# Fitting a minibinder to a putative lumazine-binding protein

The surface this minibinder covers is a patchwork of helices, strands and loops on a putative lumazine-binding protein from Comamonadaceae. It offers aromatic and aliphatic side chains, acidic and basic groups, and exposed backbone. The target sequence may represent a single domain of the protein.

Target sequence: MRQDNIRGEVIGNLPAAVERYFQLMYDCDVAQFDNVFHPTAQLHGFTDDALVVWPTSAYREILATRISPMNSGAPREQEILLIDVVSSRQAMVKVRVRINQKVFVDHLGYLRTDEGWRITSKAFHLEGSAP

Starting binder, 78 residues: RKLMREWTVDEFTRELRILAREIKEKLENGGEDMSEDSRREAERLLREARRVLRDGSDDKEELKDLVVFIFNALNPHN

Modelled complex:
């Protein structure tokens, strides 16, 4: 009897969850927001050298008003830099995402519930600009 | 809702004029609360918007880039 791929079972649909995040960053379709972010999620980052903290309600509104990369015709550029799997219920994913002319590096904290993998924490960093 | 790829030069120019006014107001009313890098970028964008609006432009890509850049400077969230 061949053992199933235990690593594959542990990370299961995690790559699909990360793709849902990339799609949301590209099209800013907030109808999909709850499929990407857990309702309790918080986002942290620095804007103008000050720490900001956003609950999901604030970030949903930011996405709803943003000029999405899809709308502006900006190149879709995204990559996974690291997947750090802790268990079948917890992982951290480091990504790079282009949002229009800016490039961000995110640490995405994922937890898996009966509803699937969703982000419970996002820490973002402006890495630089793109042409 | 009309996608930017469908906008005309006139529509881009109108939006750029609006955004140039808004970023000027941000610099005048809240410039001291901005980081040095953010303030310098906003000043650069305002100068570039003024130049493009003064000289005129038929380059939709140039106009689009400025519209998006200024919008992002006004809404620096991610």
């Amino acid at each position: 009897m061949r053992q199933d791929n235990i690593r594959g079972e542990v990370i299961g649909n995690l790559p699909a969850a990360v793709e849902r995040y990339f799609q949301l960053m590209y099209d800013c379709d907030v109808a999909q927001f709850d499929n990407v972010f857990h309702p309790t999620a918080q986002l942290h980052g620095f804007t103008d050298d000050a720490l900001v903290v956003w609950p999901t309600s604030a970030y949903r509104e930011i996405l709803a008003t943003r000029i999405s990369p899809m709308n502006s015709g900006a190149p879709r550029e995204q990559e996974i830099l690291l997947i750090d799997v802790v268990s079948s219920r917890q992982a951290m994913v480091k990504v790079r995402v282009r949002i229009n002319q800016k490039v961000f590096v995110d640490h995405l904290g994922y937890l898996r519930t009966d509803e699937g993998w969703r982000i419970t924490s996002k820490a973002f960093h402006l890495e630089g600009s793109a042409p | 809702r009309k996608l930017m790829r469908e906008w005309t030069v006139d529509e881009f120019t109108r939006e750029l004029r609006i955004l140039a006014r808004e970023i000027k107001e941000k610099l005048e009313n809240g410039g001291e609360d901005m980081s040095e890098d953010s303030r310098r970028e906003a000043e650069r964008l305002l100068r570039e918007a003024r130049r493009v609006l003064r000289d005129g432009s038929d380059d939709k890509e140039e106009l689009k880039d400025l519209v998006v850049f200024i919008f992002n400077a006004l809404n620096p969230h991610n």

All structures and binding effects described here come from computation, and none is an experimental result. Each design is made from the parent, meaning the best design up to that point, and is compared with it.

## The loops at the edges of the site

What does F71I, in the binder's third helix, do to binding?

Prediction: binding is reduced. The parent's phenylalanine rests against target R66 and I67, whereas the isoleucine design cannot be placed reliably on the target. Both side chains are hydrophobic, so hydrophobicity alone appears insufficient here. The parent keeps F71.

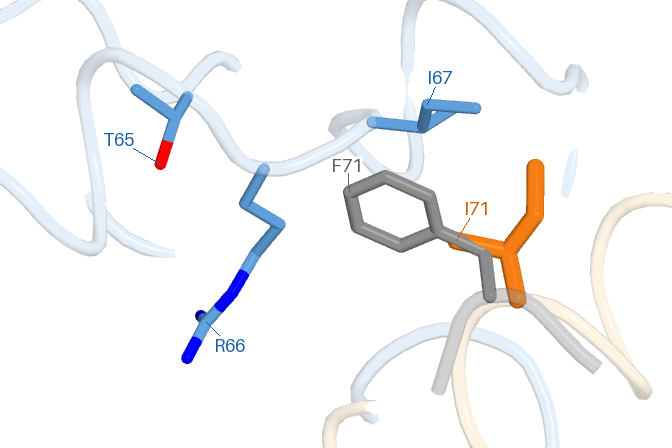
F71I beside target T65, R66 and I67, with the old side chain in gray, the new one in orange and target residues in blue. In every panel, a dashed line is a polar contact in that particular model; the discussion ignores those that don't recur across predictions.

How does S35T, in a binder loop, compare?

Prediction: the substitution is neutral. Serine only grazes target D48 and D49. Threonine keeps the hydroxyl and adds a methyl group, lying against both aspartates and hydrogen bonding to D48. The closer contact brings no clear advantage, and the parent stays as it is.

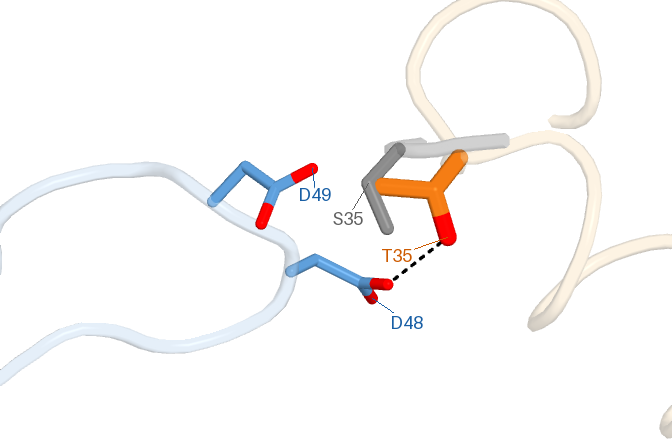
S35T beside target D48 and D49.

What follows from L3E, near the binder's N-terminus?

Prediction: this design binds worse. Leucine makes only glancing contact with target N71, yet with glutamate the model finds no dependable arrangement of the complex. A negative charge may be unwelcome here, although so light a contact explains little. L3 remains.

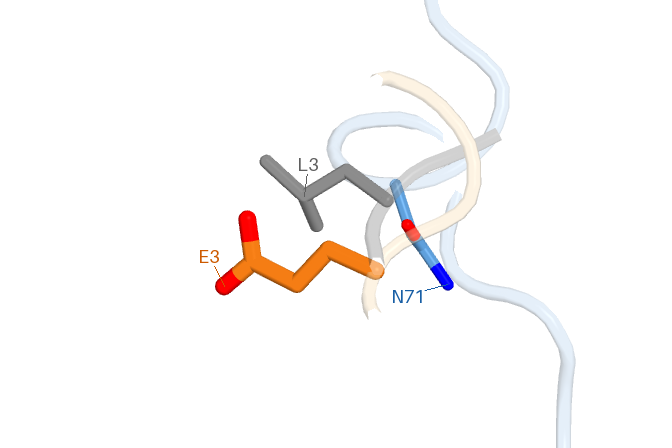
L3E beside target N71.

What is the effect of V68S in helix 3?

Prediction: it impairs binding. Valine sits against target N100, and the serine design has no well-defined position on the target. The smaller, polar side chain probably gives up useful nonpolar contact, so the parent retains valine.

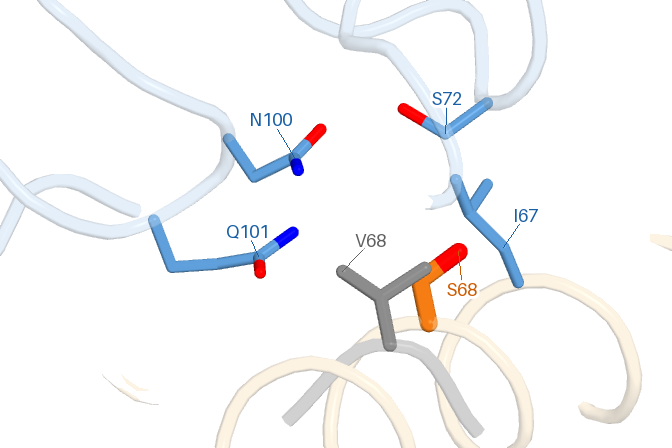
V68S among target I67, S72, N100 and Q101.

Back in the binder loop, how does S35K fare?

Prediction: the substitution is deleterious. Lysine might seem a natural partner for target D48 and D49, which serine brushes, but the modelled complex becomes uncertain. Since threonine is tolerated, this spot may suit a short hydroxyl side chain better than a long, charged one. Lysine is not adopted.

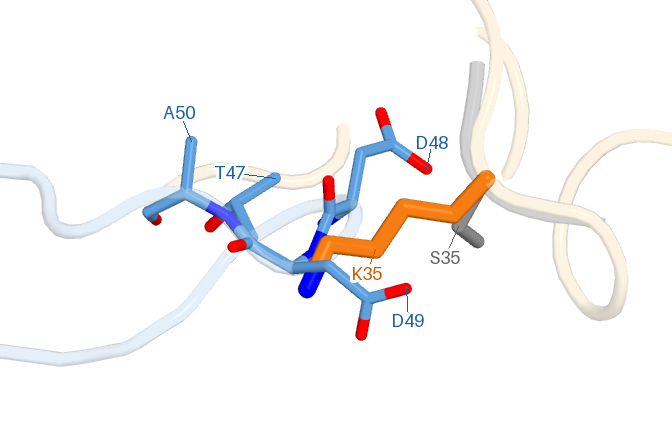
S35K laid onto the parent's pose, near target T47, D48, D49 and A50.

## Helix 3 and the C-terminal tail

What happens when M4Y, V68Y, P76T and N78W are made together?

Prediction: binding is reduced, and the binder's placement becomes unreliable. In the parent, M4 meets target N71, V68 meets N100 and P76 meets T47. Binder N78 lies against target F104 and F124 while its backbone hydrogen bonds to Y59 and K122. The new aromatic rings could crowd these sites, but no single substitution can be blamed, and none is kept.

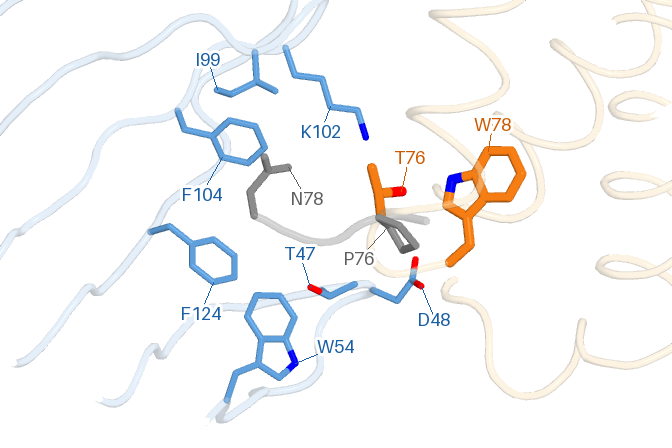
N78W and P76T laid onto the parent's pose, with target T47, D48, W54, I99, K102, F104 and F124.

How does the combination K2R, F69L, N72A and P76F perform?

Prediction: it binds worse, with no trustworthy model of the complex. In the parent, K2 has no lasting target contact and N72 skims target N100, Q101 and K102. Binder F69 leans on target Q101, and P76 on T47. Replacing proline could loosen the tail, though its effect cannot be separated from the rest. The parent stands.

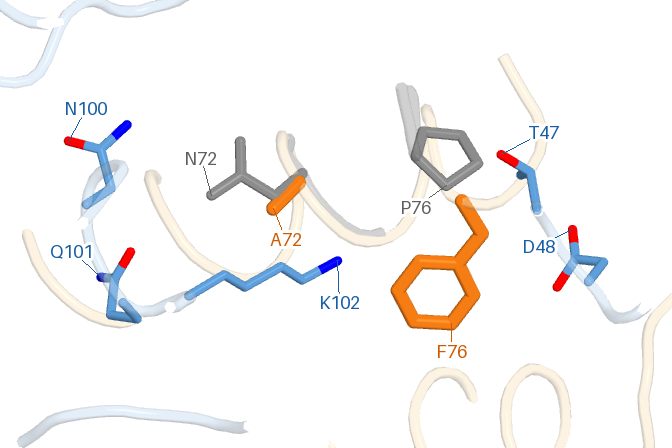
P76F and N72A laid onto the parent's pose, with target T47, D48, N100, Q101 and K102.

What does D65L in helix 3 do on its own?

Prediction: it impairs binding. The binder's aspartate has no persistent partner on the target, yet the leucine design fails to settle into a clear position. The contacts do not explain this, and D65 is retained.

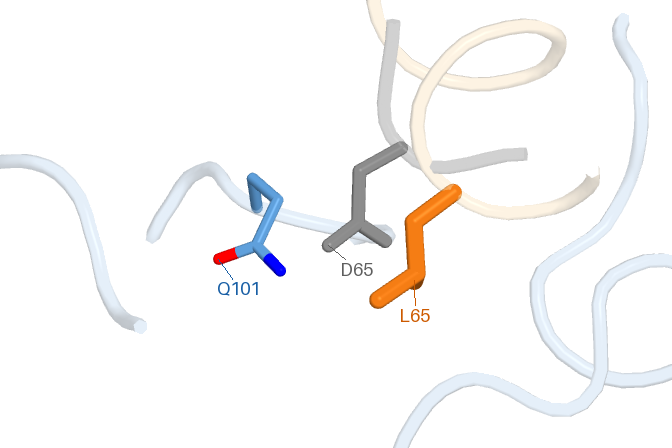
D65L near target Q101.

What comes of combining S35L, F69Y, F71K and N78S?

Prediction: the set is deleterious, and the way the proteins meet is left unresolved. Leucine removes the hydroxyl near target D48, tyrosine adds one by Q101, and serine shortens the residue beside F104 and F124. Lysine brings a positive charge toward target R66, where phenylalanine used to rest. Repulsion is one possible cause among several, and the whole set is dropped.

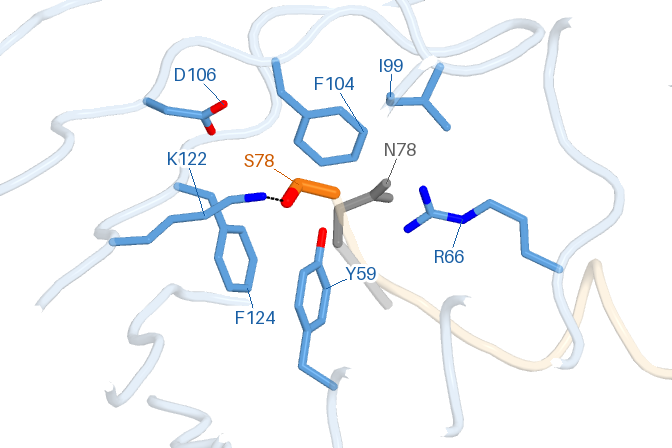
N78S among target Y59, R66, I99, F104, D106, K122 and F124.

And what of V68L, F69Y, P76V and H77F together?

Prediction: binding is reduced. The parent's V68, F69 and P76 contact target N100, Q101 and T47, respectively. Its H77 nestles against target W54 and I62, with a backbone hydrogen bond to R66. Phenylalanine looks plausible beside those hydrophobic residues, but the combined design yields no credible binding geometry and cannot reveal which change matters. Nothing is carried forward.

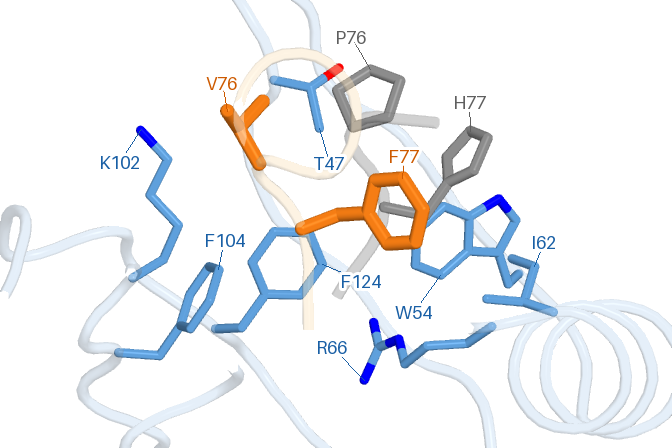
H77F and P76V with target T47, W54, I62, R66, K102, F104 and F124.

## The middle of helix 3

How does the binder respond to F71P?

Prediction: binding is essentially unchanged. Proline gives up the ring's contact with target R66 and only brushes I67. Elsewhere, binder E41 forms a salt bridge with target K102, and the backbones of binder S35 and F69 hydrogen bond to target D48 and Q101. These gains may offset the loss, so an aromatic ring appears dispensable, though why proline is tolerated and isoleucine is not remains unclear. The parent keeps F71.

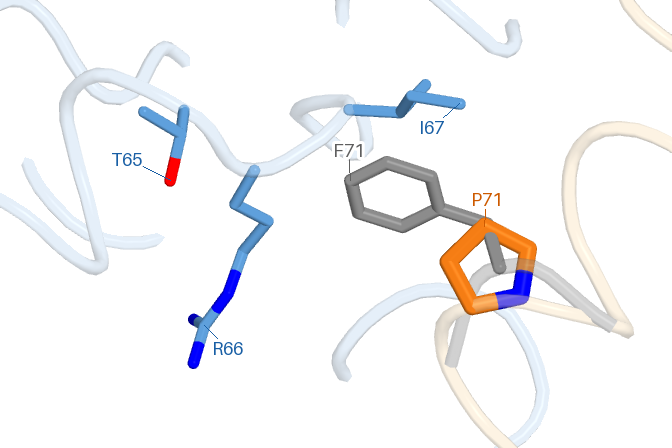
F71P beside target T65, R66 and I67.

What is the result of F69G?

Prediction: binding is improved. Phenylalanine presses against target Q101, while glycine hardly reaches it. The backbone of binder D65 now hydrogen bonds to Q101, and that of S35 to target D48, although the backbone of binder H77 loses its bond to R66. Removing the ring may let the polar Q101 approach the helix backbone. This design becomes the parent.

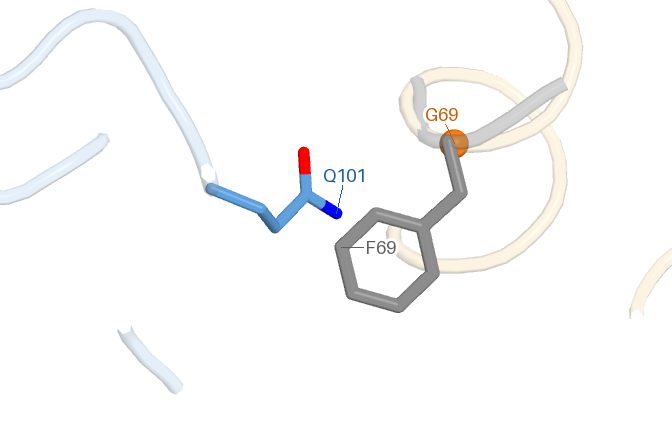
F69G beside target Q101.

## The binder's chain ends

With G69 in place, what does H77V do?

Prediction: the substitution is neutral. Valine lies against target W54 and I62 just as histidine does. This suggests that the patch mainly needs nonpolar contact, which a small branched side chain can supply. The parent keeps histidine.

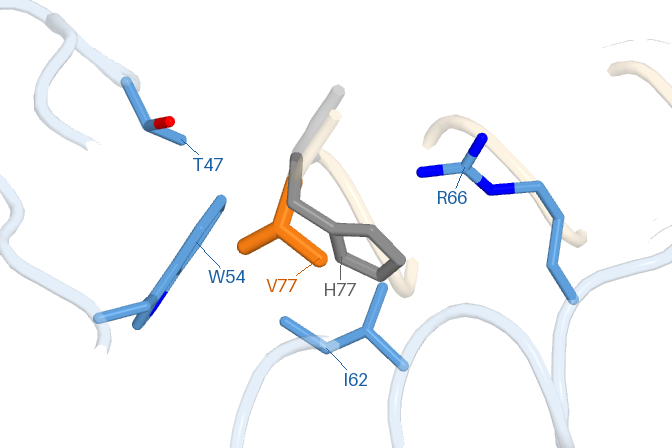
H77V with target T47, W54, I62 and R66.

What about N78A, at the binder's C-terminus?

Prediction: binding is about the same. In this parent, the asparagine side chain hydrogen bonds to target R66. Alanine instead uses its backbone to bond to Y59 and R66, and tucks against F104 and F124. The main chain seems able to do much of the work here. With no clear gain, N78 stays.

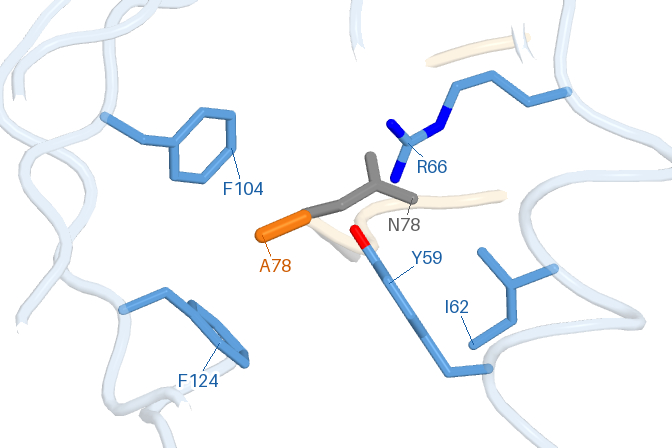
N78A among target Y59, I62, R66, F104 and F124.

At the other end of the binder, how does M4S fare?

Prediction: this design binds worse. The parent's methionine stretches across target I67, N71 and S72, and its backbone hydrogen bonds to N71. With serine, the binder has no secure placement. Serine has the same backbone groups, so the long nonpolar side chain probably helps hold them in position. M4 is retained.

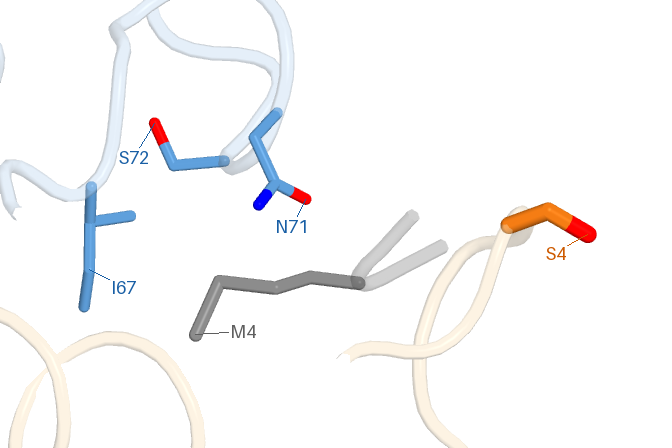
M4S laid onto the parent's pose, with target I67, N71 and S72.

## The target's 99–104 segment and nearby loops

What does N72Q, in binder helix 3, change?

Prediction: binding is greatly improved. Asparagine only skirts target N100, Q101 and K102. Glutamine, longer by one methylene, hydrogen bonds to the backbone of I99 and Q101 and lies along K102. The extra reach probably brings the same amide group within bonding distance.

Elsewhere, binder E41 gains a salt bridge with target K102, while H77 touches target F124 and recovers its backbone bond to R66. Binder L3 and M4 lose their packing against target N71 and I67, respectively, and the backbone of P76 loses a bond to T47. This design, carrying G69 and Q72, is the new parent.

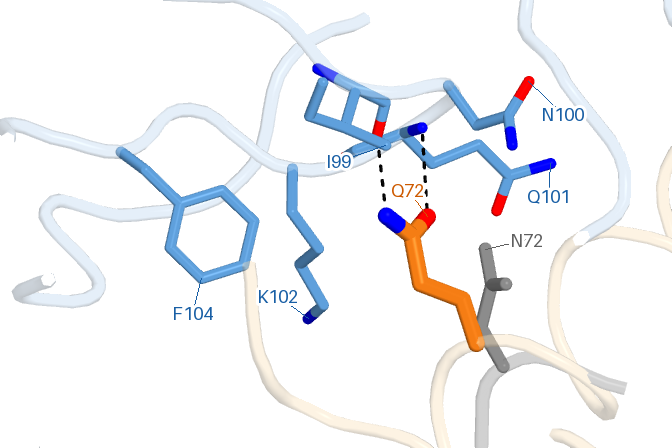
N72Q with target I99, N100, Q101, K102 and F104.

How do L3P, S35T, V52A and H77V act together?

Prediction: the combination is beneficial. Proline, like leucine, only grazes target N71, and binder position 52 has no consistent target contact before or after. T35 keeps the backbone bond to target D48 and adds a side-chain hydrogen bond and closer packing there. V77 holds on to target W54, F124 and the backbone bond to R66, but lets go of T47 and I62. Binder N78 gains contact with target I99.

S35T and H77V are each predicted to be neutral alone in earlier parents, so the gain cannot be assigned to any one substitution. All four pass into the new parent.

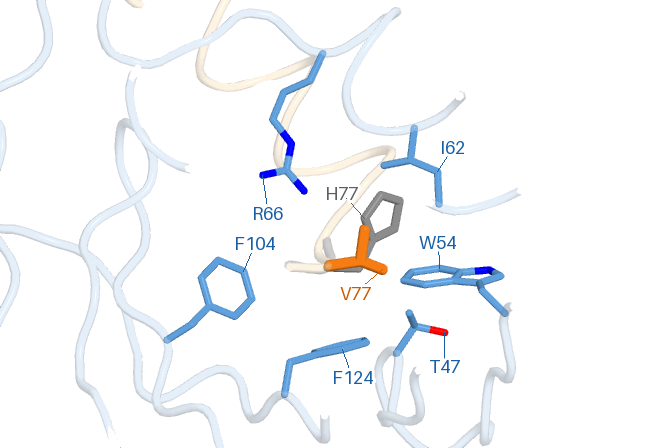
H77V with target T47, W54, I62, R66, F104 and F124.

What is the outcome of S38A, K64R, F71E and Q72M?

Prediction: together they impair binding. A38 loses serine's hydrogen bond to target D48, and R64 loses lysine's bond to the backbone of target S72. E71 stays against target I67 and bonds to its backbone, but leaves R66. M72 spreads over target I99, N100, K102 and F104, yet lacks the amide that bonded to the target backbone.

Binder T35 also loses its backbone bond to D48. New contacts from binder M4, V68 and N78, to target I67, S72 and Y59 respectively, apparently fail to compensate. The lost hydrogen bonds are a plausible cause, though no substitution is isolated. The parent is retained.

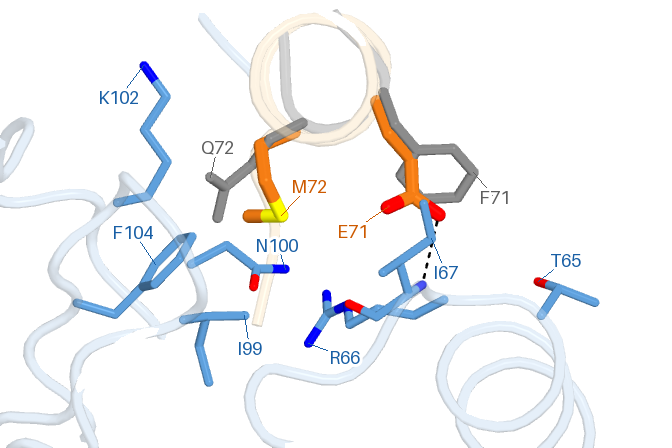
Q72M and F71E with target T65, R66, I67, I99, N100, K102 and F104.

## What this target wants from a binder

The best design overall carries L3P, S35T, V52A, F69G, N72Q and H77V. Its interface is modelled with confidence, and it is predicted to bind far better than the starting binder.

Final sequence: RKPMREWTVDEFTRELRILAREIKEKLENGGEDMTEDSRREAERLLREARRALRDGSDDKEELKDLVVGIFQALNPVN

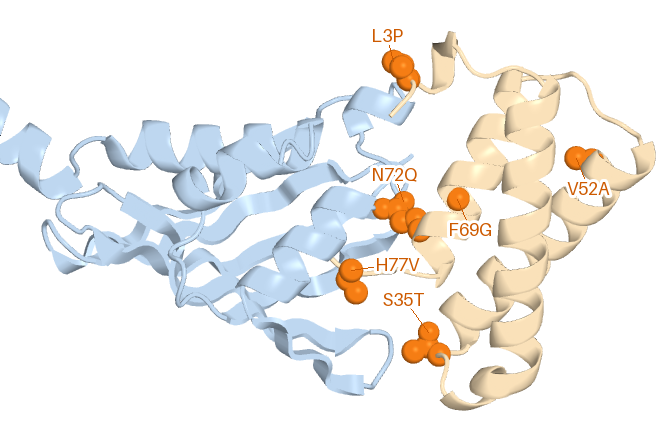
The whole final complex, with the target in pale blue, the binder in pale orange and side chains that differ from the start as orange spheres.

The predictions most clearly favor glutamine at binder position 72, long enough to hydrogen bond to the backbone of target I99 and Q101, and glycine over phenylalanine at 69. Around these, binder E41 pairs with target K102, K64 bonds to the backbone of target S72, and the backbone of D65 bonds to Q101. The target's D48 is met by short hydroxyl side chains at binder positions 35 and 38.

The favored nonpolar contacts come from binder M4 against target N71 and S72, V68 against I67 and N100, and F71 against R66 and I67, though proline is tolerated at 71. In the tail, P76 rests on target T47, and either valine or histidine at 77 covers W54. Binder N78 hydrogen bonds to target Y21, Y59, R66, D106 and K122 and lies against I99 and F104, although alanine serves about as well in an earlier parent.

The predictions disfavor serine at binder positions 4 and 68, glutamate at 3, lysine at 35, leucine at 65 and isoleucine at 71. They give no support to bulky aromatic residues in the tail, though these appear only in combinations. Overall, they favor side chains sized so that polar groups can meet, together with nonpolar cover at the binder's ends and along helix 3.